Mutations of a nanobody designed against a Pontibacter DKNYY family protein

Target, a DKNYY family protein from Pontibacter (possibly a single domain): MKCNSRLSLSLLLLLQCVLFSCQREEDLSPKEELIPLQVGNQWTYQVINYMHSGEALDTSLYRRAVLRDTIIYNSRWYILNDGYIVQNSNEGYVYYNRGGQVALILYQNADYGSIGYTYQYPGYLLYVLTTRINTLAPIENAYYSFMGYTFEIENQYTTPNSPTVSSFQKDYVSPDVGLVRSDLFYGDTGRLMRRYELVNYRLN

Starting nanobody, numbered sequentially along the chain: QVQLQESGGGLVQPGGSLRLSCAASGSNLYIYVMGWYRQPPGKQREWVATIFDNGNTNYADSVKGRFAISRDNAKNTVYLQMNDLKPEDTAVYYCNAVLIIGESWGQGTQVTVSS

All structures are computer models, and all effects on binding are predicted from those models rather than measured.

Trial 1. Ile101→Ala shortens a CDR3 side chain that rests against target Tyr84, Tyr95 and Leu104. The mutation is predicted to strengthen binding and becomes the baseline. Alanine keeps both tyrosines, loses Leu104, and the pose shifts. In CDR1, Asn28 gains hydrogen bonds to target Leu61 and Arg194 but leaves Tyr196, while Tyr30 trades a bond to target Phe185 for one to Tyr196. The smaller side chain probably lets the nanobody settle into a better position.

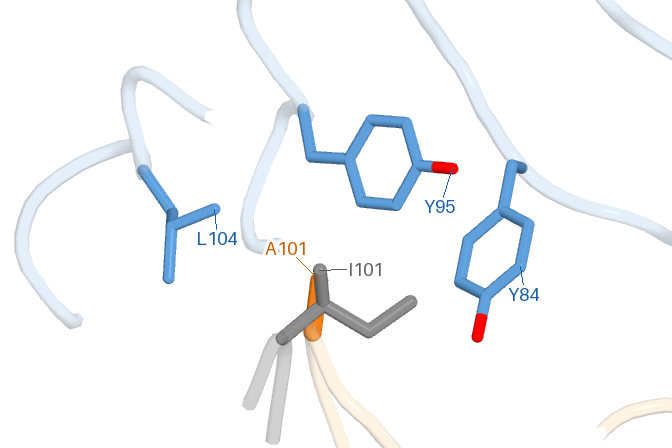
Ile101→Ala beside target Tyr84, Tyr95 and Leu104, with the old side chain gray, the new one orange and target residues blue. Throughout, dashed lines are the polar contacts of just the one model drawn; a bond that most other predictions lack is treated as absent in the text.

Trial 2. Gly26→Asn adds a side chain at a CDR1 position with no consistent target contact. Introducing it is expected to raise binding, and it is carried forward. Asn26 only grazes target Tyr62, but the neighboring Ser27 gains a backbone hydrogen bond to target Arg194. Binder Leu29 leaves target Tyr84, and binder Tyr30 and Tyr32 lose their bonds to target Tyr196 and Gln169, respectively. The benefit may come from replacing a flexible glycine and thereby steadying the loop.

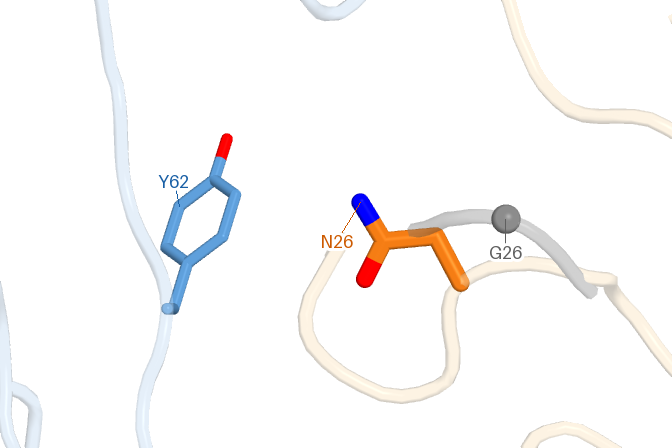
Gly26→Asn near target Tyr62.

Trial 3. Leu29→Trp enlarges a CDR1 residue lying against target Tyr62 and Asp82. The computed effect on binding is strongly unfavorable, and the baseline is retained. Tryptophan reaches target Tyr45, Tyr62, Leu179 and Tyr196, and its backbone bonds to Tyr196. However, binder Ser27 loses its bond to target Arg194, and binder Asn28 loses target Val47 and Ser60. The indole appears to find room at the expense of the adjacent loop residues, so its wider reach brings no net benefit.

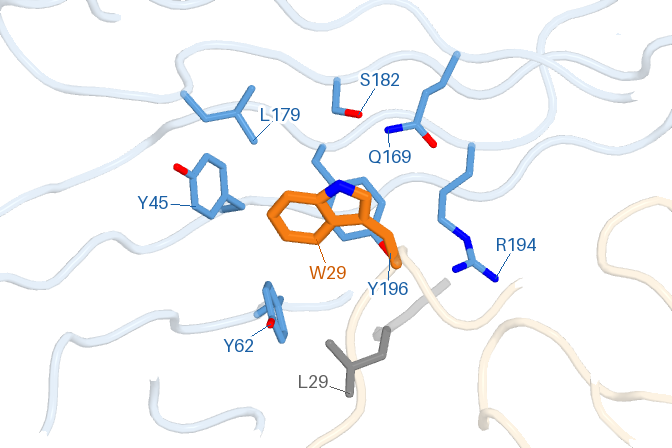
Leu29→Trp among target Tyr45, Tyr62, Leu179, Arg194 and Tyr196.

Trial 4. Phe52→Val removes a CDR2 ring that contacts target Tyr124, Tyr157 and Thr159. The model suggests that this weakens binding, and it is not adopted. Valine retains only Tyr157. Although still hydrophobic, it is probably too short to span a patch that the flat phenyl ring covers well.

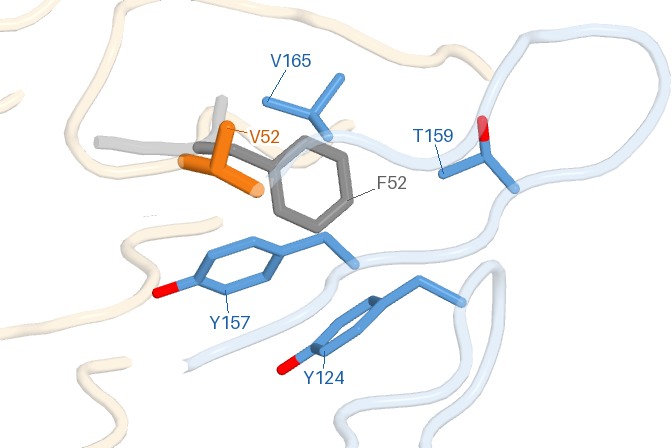
Phe52→Val with target Tyr124, Tyr157, Thr159 and Val165.

Trial 5. Tyr30→Phe removes the hydroxyl from a CDR1 ring set against target Leu184 and Met193. Introducing it should leave predicted binding essentially intact, and the baseline keeps tyrosine. Phenylalanine touches the same nonpolar side chains, suggesting that the hydroxyl contributes little in this pose.

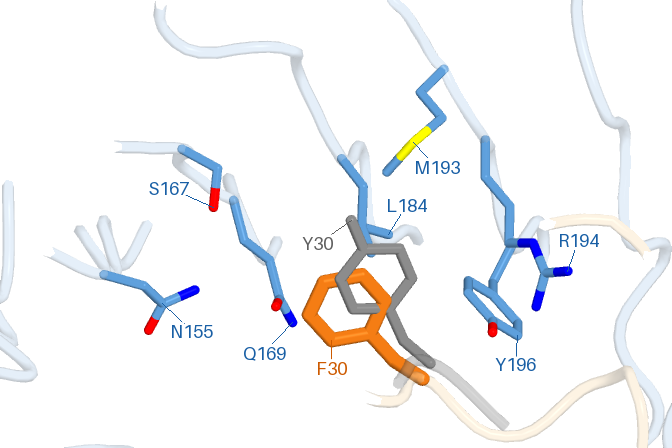
Tyr30→Phe with target Gln169, Leu184, Met193 and Tyr196.

Trial 6. Tyr30→Phe/Asn58→Thr pairs the same CDR1 mutation, over target Leu184 and Met193, with a change to a CDR2 residue that touches target Thr159. The computed effect is favorable, and both mutations enter the baseline. Each new residue keeps its predecessor's partners, so the contacts do not explain the gain. Because Phe30 alone is neutral, the difference points to Thr58, either by itself or together with Phe30. Its β-branched side chain may suit the extended backbone expected at this end of CDR2.

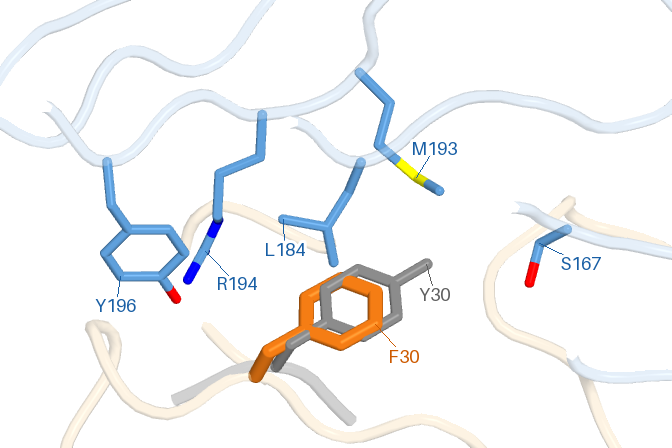
Tyr30→Phe, one mutation of the pair, with target Leu184, Met193 and Tyr196.

Trial 7. Thr50→Ala trims a CDR2 residue that meets target Tyr124. Stronger binding is predicted, and this variant becomes the baseline. Alanine still touches Tyr124, while binder Tyr32 gains target Leu126 and Val128 and a backbone hydrogen bond to Tyr157. Binder Phe30 loses target Met193, and binder Ala101 loses target Tyr95. A lone methyl group may allow a closer approach to Tyr124, seating the nearby CDR1 residues more snugly on the target's strands.

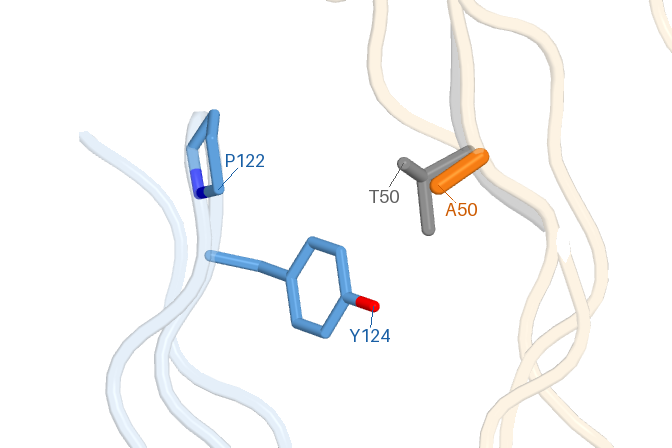
Thr50→Ala beside target Pro122 and Tyr124.

Trial 8. Asn28→Ser shortens a CDR1 residue that touches target Val47 and Tyr62, hydrogen-bonds to Ser60, and bonds through its backbone to Arg194 and Tyr196. Introducing serine is expected to leave binding about the same, so Asn28 stays. Serine gives up Val47 and Ser60 but preserves Tyr62 and the backbone bonds. The position therefore seems to contribute mainly through its main chain.

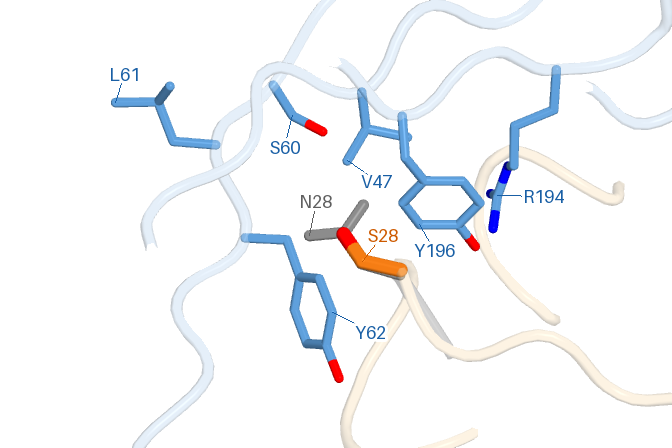
Asn28→Ser with target Val47, Ser60, Tyr62, Arg194 and Tyr196.

Trial 9. Phe30→Tyr/Val33→Leu alters two CDR1 residues, the first against target Leu184 and the second against target Tyr124 and Tyr157. The computed effect is strongly unfavorable, and neither mutation is kept. Both positions retain their partners, but binder Tyr32 loses target Val128 while binder Ala101 regains target Tyr95. These modest changes do not account for so large a drop. Tyrosine and phenylalanine at position 30 are equivalent in trial 5, which makes crowding by Leu33 the likelier cause, although it is not tested alone.

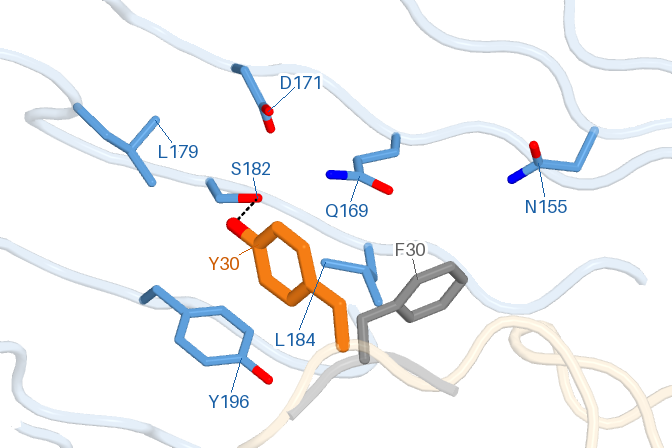
Phe30→Tyr, one mutation of the pair, with target Asn155, Gln169, Leu184 and Tyr196.

Trial 10. Val33→Trp/Leu99→Phe places aromatic rings at a CDR1 position facing target Tyr124 and Tyr157 and a CDR3 position facing target Tyr84. The model suggests that the pair weakens binding greatly, and the baseline stands. The rings meet the same tyrosines, but the pose shifts. Binder Gln1 and Tyr37 gain hydrogen bonds to target Asp82 and Pro122, respectively, and binder Tyr32 settles against target Tyr157. Meanwhile, binder Ser27 loses target Arg194, and binder Asn28 loses target Val47 and Ser60. The two mutations cannot be separated, but together with trial 9 the result hints that position 33 has little spare room.

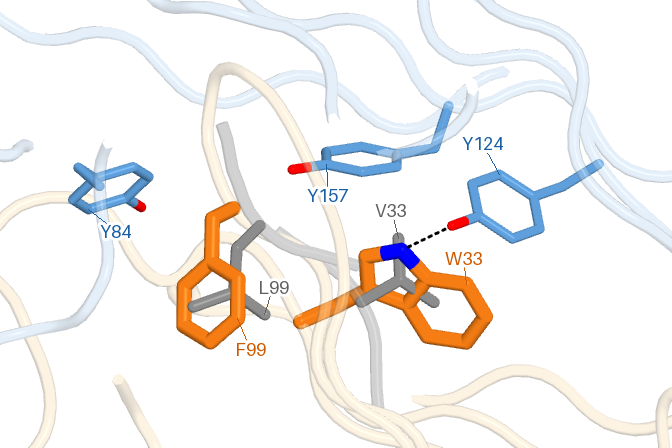
Val33→Trp/Leu99→Phe with target Tyr84, Tyr124 and Tyr157.

Trial 11. Leu29→Val shortens the CDR1 side chain next to target Tyr62 and Asp82. Introducing it should leave predicted binding intact, and leucine is retained. Valine keeps Tyr62 and exchanges Asp82 for Tyr84, while binder Ala101 regains target Tyr95. Unlike tryptophan, it spares the contacts of binder Ser27 and Asn28, consistent with a site that accepts compact aliphatic residues.

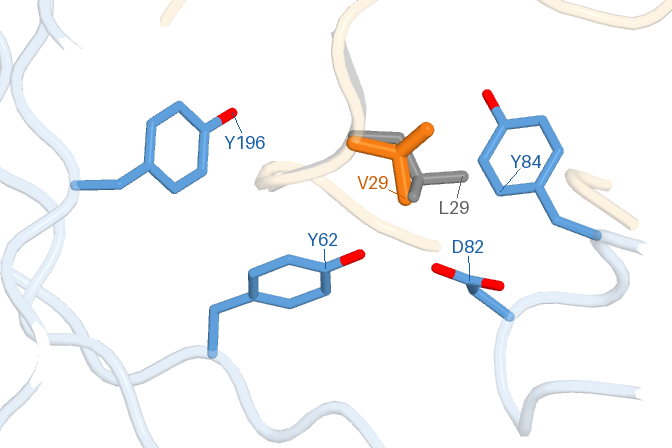
Leu29→Val with target Tyr62, Asp82, Tyr84 and Tyr196.

Trial 12. Tyr32→Leu replaces a CDR1 ring that contacts target Leu126, Val128 and Asn155, at a position whose backbone bonds to Tyr157. The computed effect is negligible, and the baseline is unchanged. Leucine keeps all of these except Val128, which binder Ile100 picks up. Binder Thr58 gains a bond to the backbone of target Gly123, binder Ala101 regains target Tyr95, and binder Glu103 leaves target Tyr121. The ring appears dispensable, perhaps because other contacts compensate.

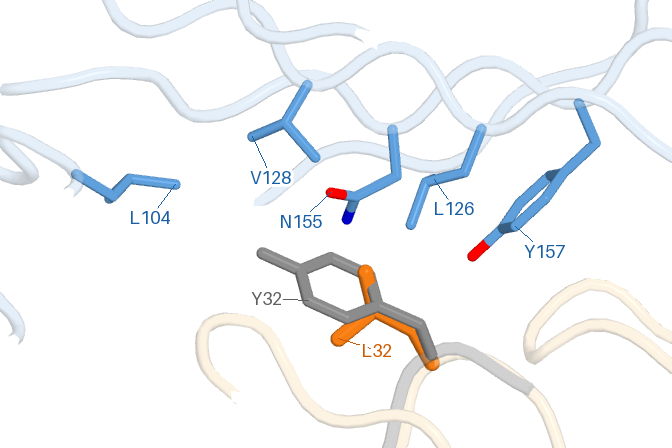
Tyr32→Leu with target Leu126, Val128, Asn155 and Tyr157.

Trial 13. Tyr32→Pro puts a rigid residue at the same site, in place of the ring over target Leu126, Val128 and Asn155. Binding is predicted to be about unchanged, and Tyr32 stays. Proline abandons those partners but rests against target Tyr157 and keeps the backbone bond to it, presumably through its carbonyl, since it has no amide hydrogen. Elsewhere, binder Asn26 meets target Tyr62, binder Thr58 bonds to target Gly123, and binder Ile100 swaps packing with target Tyr84 for a backbone bond. Binder Ser27 and Phe52 lose target Arg194 and Val165, respectively. The link to Tyr157, shared by tyrosine, leucine and proline, may matter more than the side chain.

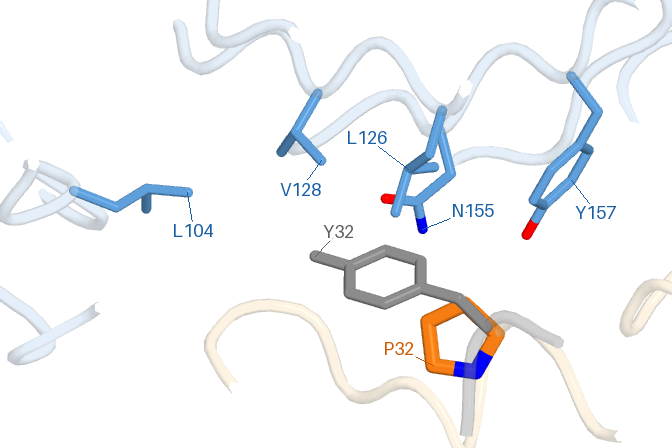
Tyr32→Pro with target Leu126, Val128, Asn155 and Tyr157.

Trial 14. Leu99→Lys brings a positive charge to a CDR3 position lying against target Tyr84. Introducing it is expected to leave binding intact, and it is not carried forward. Lysine still touches Tyr84, while binder Ile100 gains a backbone bond to that residue and loses target Leu106. The lysine's methylene groups can probably stand in for leucine, with the charged tip in solvent.

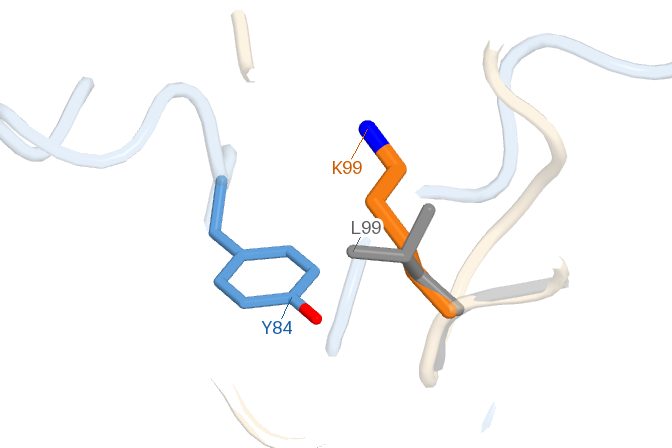
Leu99→Lys beside target Tyr84.

Trial 15. Ile100→Trp enlarges the CDR3 residue that sits among target Tyr84, Tyr95, Leu104 and Leu106. The computed effect is essentially null, so isoleucine remains. Tryptophan keeps these partners and adds target Tyr117 and Val128, and binder Thr58 gains a bond to target Gly123. This hydrophobic patch seems to have room for an indole, although the contacts do not show why the extra coverage brings no gain.

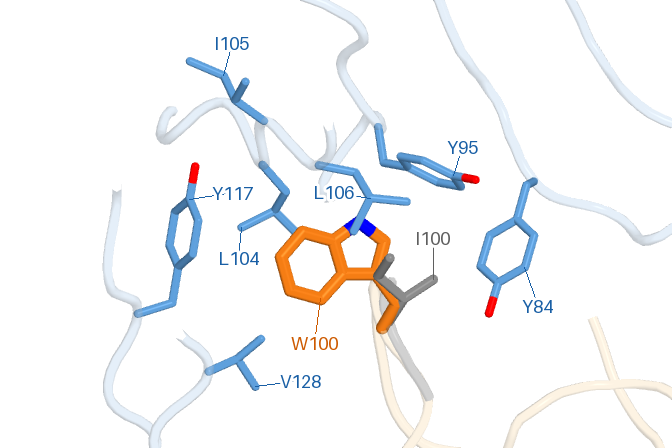
Ile100→Trp among target Tyr84, Tyr95, Leu104, Leu106, Tyr117 and Val128.

Trial 16. Phe52→Trp enlarges the CDR2 ring that now spans target Tyr124, Tyr157, Thr159 and Val165. The model suggests weaker binding, and Phe52 is retained. Tryptophan loses Val165, and binder Thr58 loses target Tyr124. Since both the smaller valine and the larger tryptophan fare worse, the site appears to select for the size and shape of a phenyl ring.

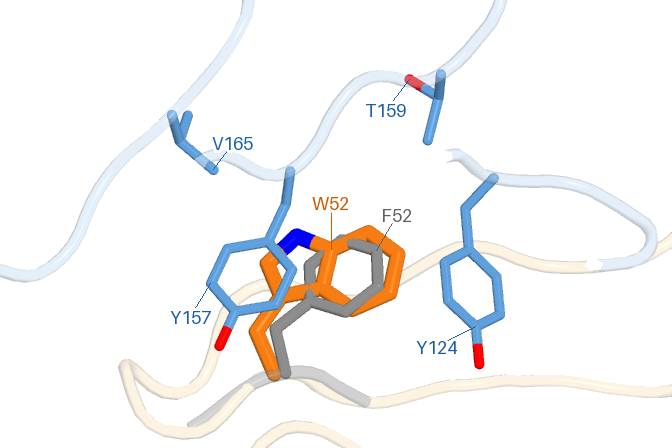
Phe52→Trp with target Tyr124, Tyr157, Thr159 and Val165.

Trial 17. Phe30→Leu removes the CDR1 ring that rests on target Leu184. Introducing leucine should have little effect on predicted binding, and the baseline keeps Phe30. Leucine only skims target Tyr84, Gln169, Leu184, Arg194 and Tyr196. Binder Leu29 gains a backbone bond to target Arg194 and binder Ala101 regains target Tyr95, while binder Tyr32 loses target Leu126 and Val128. These exchanges may offset one another, and a ring at position 30 does not seem essential.

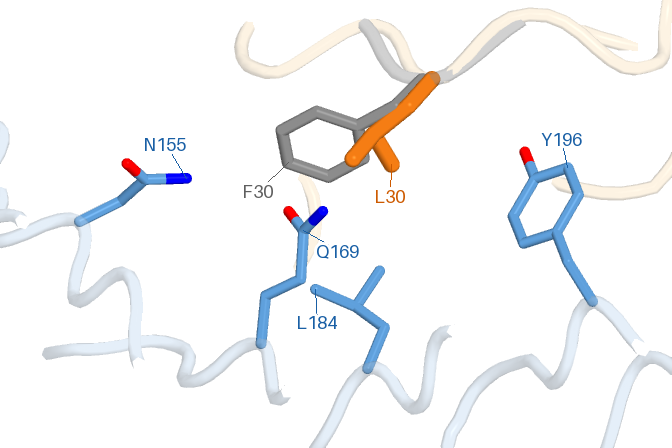
Phe30→Leu with target Asn155, Gln169, Leu184 and Tyr196.

Trial 18. Leu99→Ile/Glu103→Gln changes two CDR3 residues, which contact target Tyr84 and Tyr121, respectively. The computed effect is negligible, and neither mutation is adopted. Each new side chain keeps its tyrosine partner. Unless opposing effects cancel, neither the branching at position 99 nor the negative charge at position 103 is important.

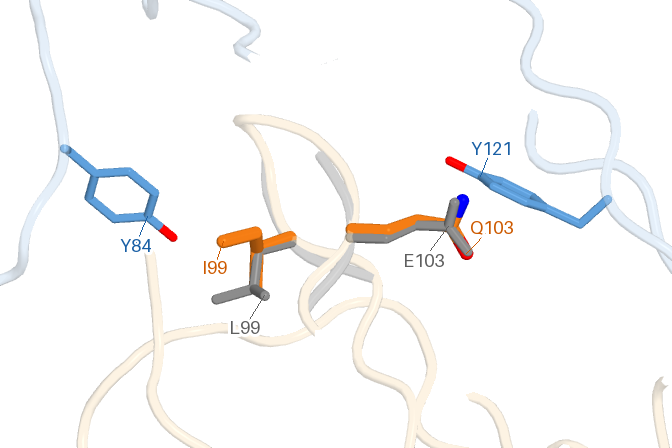
Leu99→Ile/Glu103→Gln with target Tyr84 and Tyr121.

The best design overall is the baseline established in trial 7, which carries Gly26→Asn/Tyr30→Phe/Thr50→Ala/Asn58→Thr/Ile101→Ala. It is predicted to bind far better than the starting nanobody, and its interface is modelled with confidence.

Final nanobody: QVQLQESGGGLVQPGGSLRLSCAASNSNLFIYVMGWYRQPPGKQREWVAAIFDNGNTTYADSVKGRFAISRDNAKNTVYLQMNDLKPEDTAVYYCNAVLIAGESWGQGTQVTVSS

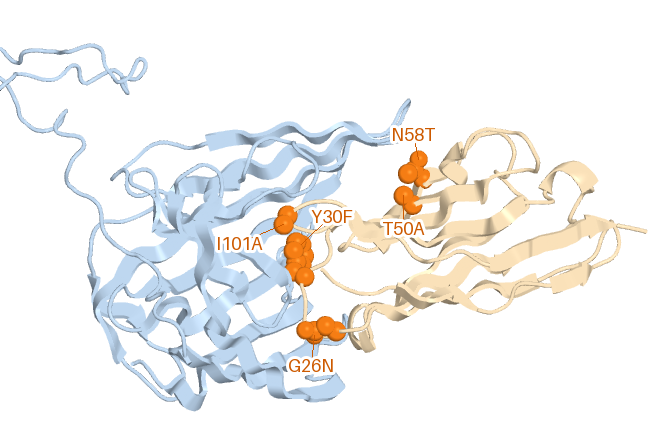
The whole final complex, with the target pale blue, the binder pale orange and the side chains that differ from the start shown as orange spheres.

The target offers a tyrosine-rich surface formed mostly by strands, and the predictions favor a binder that lies close against it. In CDR1, they favor backbone hydrogen bonds from binder Ser27 and Asn28 to target Arg194, from Asn28 to target Tyr196, and from position 32 to target Tyr157. Asparagine is preferred to glycine at binder position 26, and leucine or valine suits position 29. Binder positions 30 and 32 accept either aromatic or aliphatic side chains.

Around target Tyr124, Tyr157 and Thr159, the favored binder residues are Val33, Ala50, Phe52 and Thr58, the last tested only alongside Phe30. Binder Asp53 and Asn54 add hydrogen bonds to target Ser167 and Ser166, and framework Tyr37 and Trp47 cover target Pro122, although none of these is varied. In CDR3, a hydrophobic isoleucine or tryptophan at position 100 fits the patch of target Tyr84, Tyr95, Leu104 and Leu106. Alanine is preferred to isoleucine at position 101, while position 99 tolerates even lysine.

The predictions disfavor tryptophan at binder position 29, valine or tryptophan at position 52, and probably larger side chains at position 33, which appear only in double mutants. No mutation to tryptophan improves predicted binding, even where it reaches more of the target, whereas trimming positions 50 and 101 to alanine does.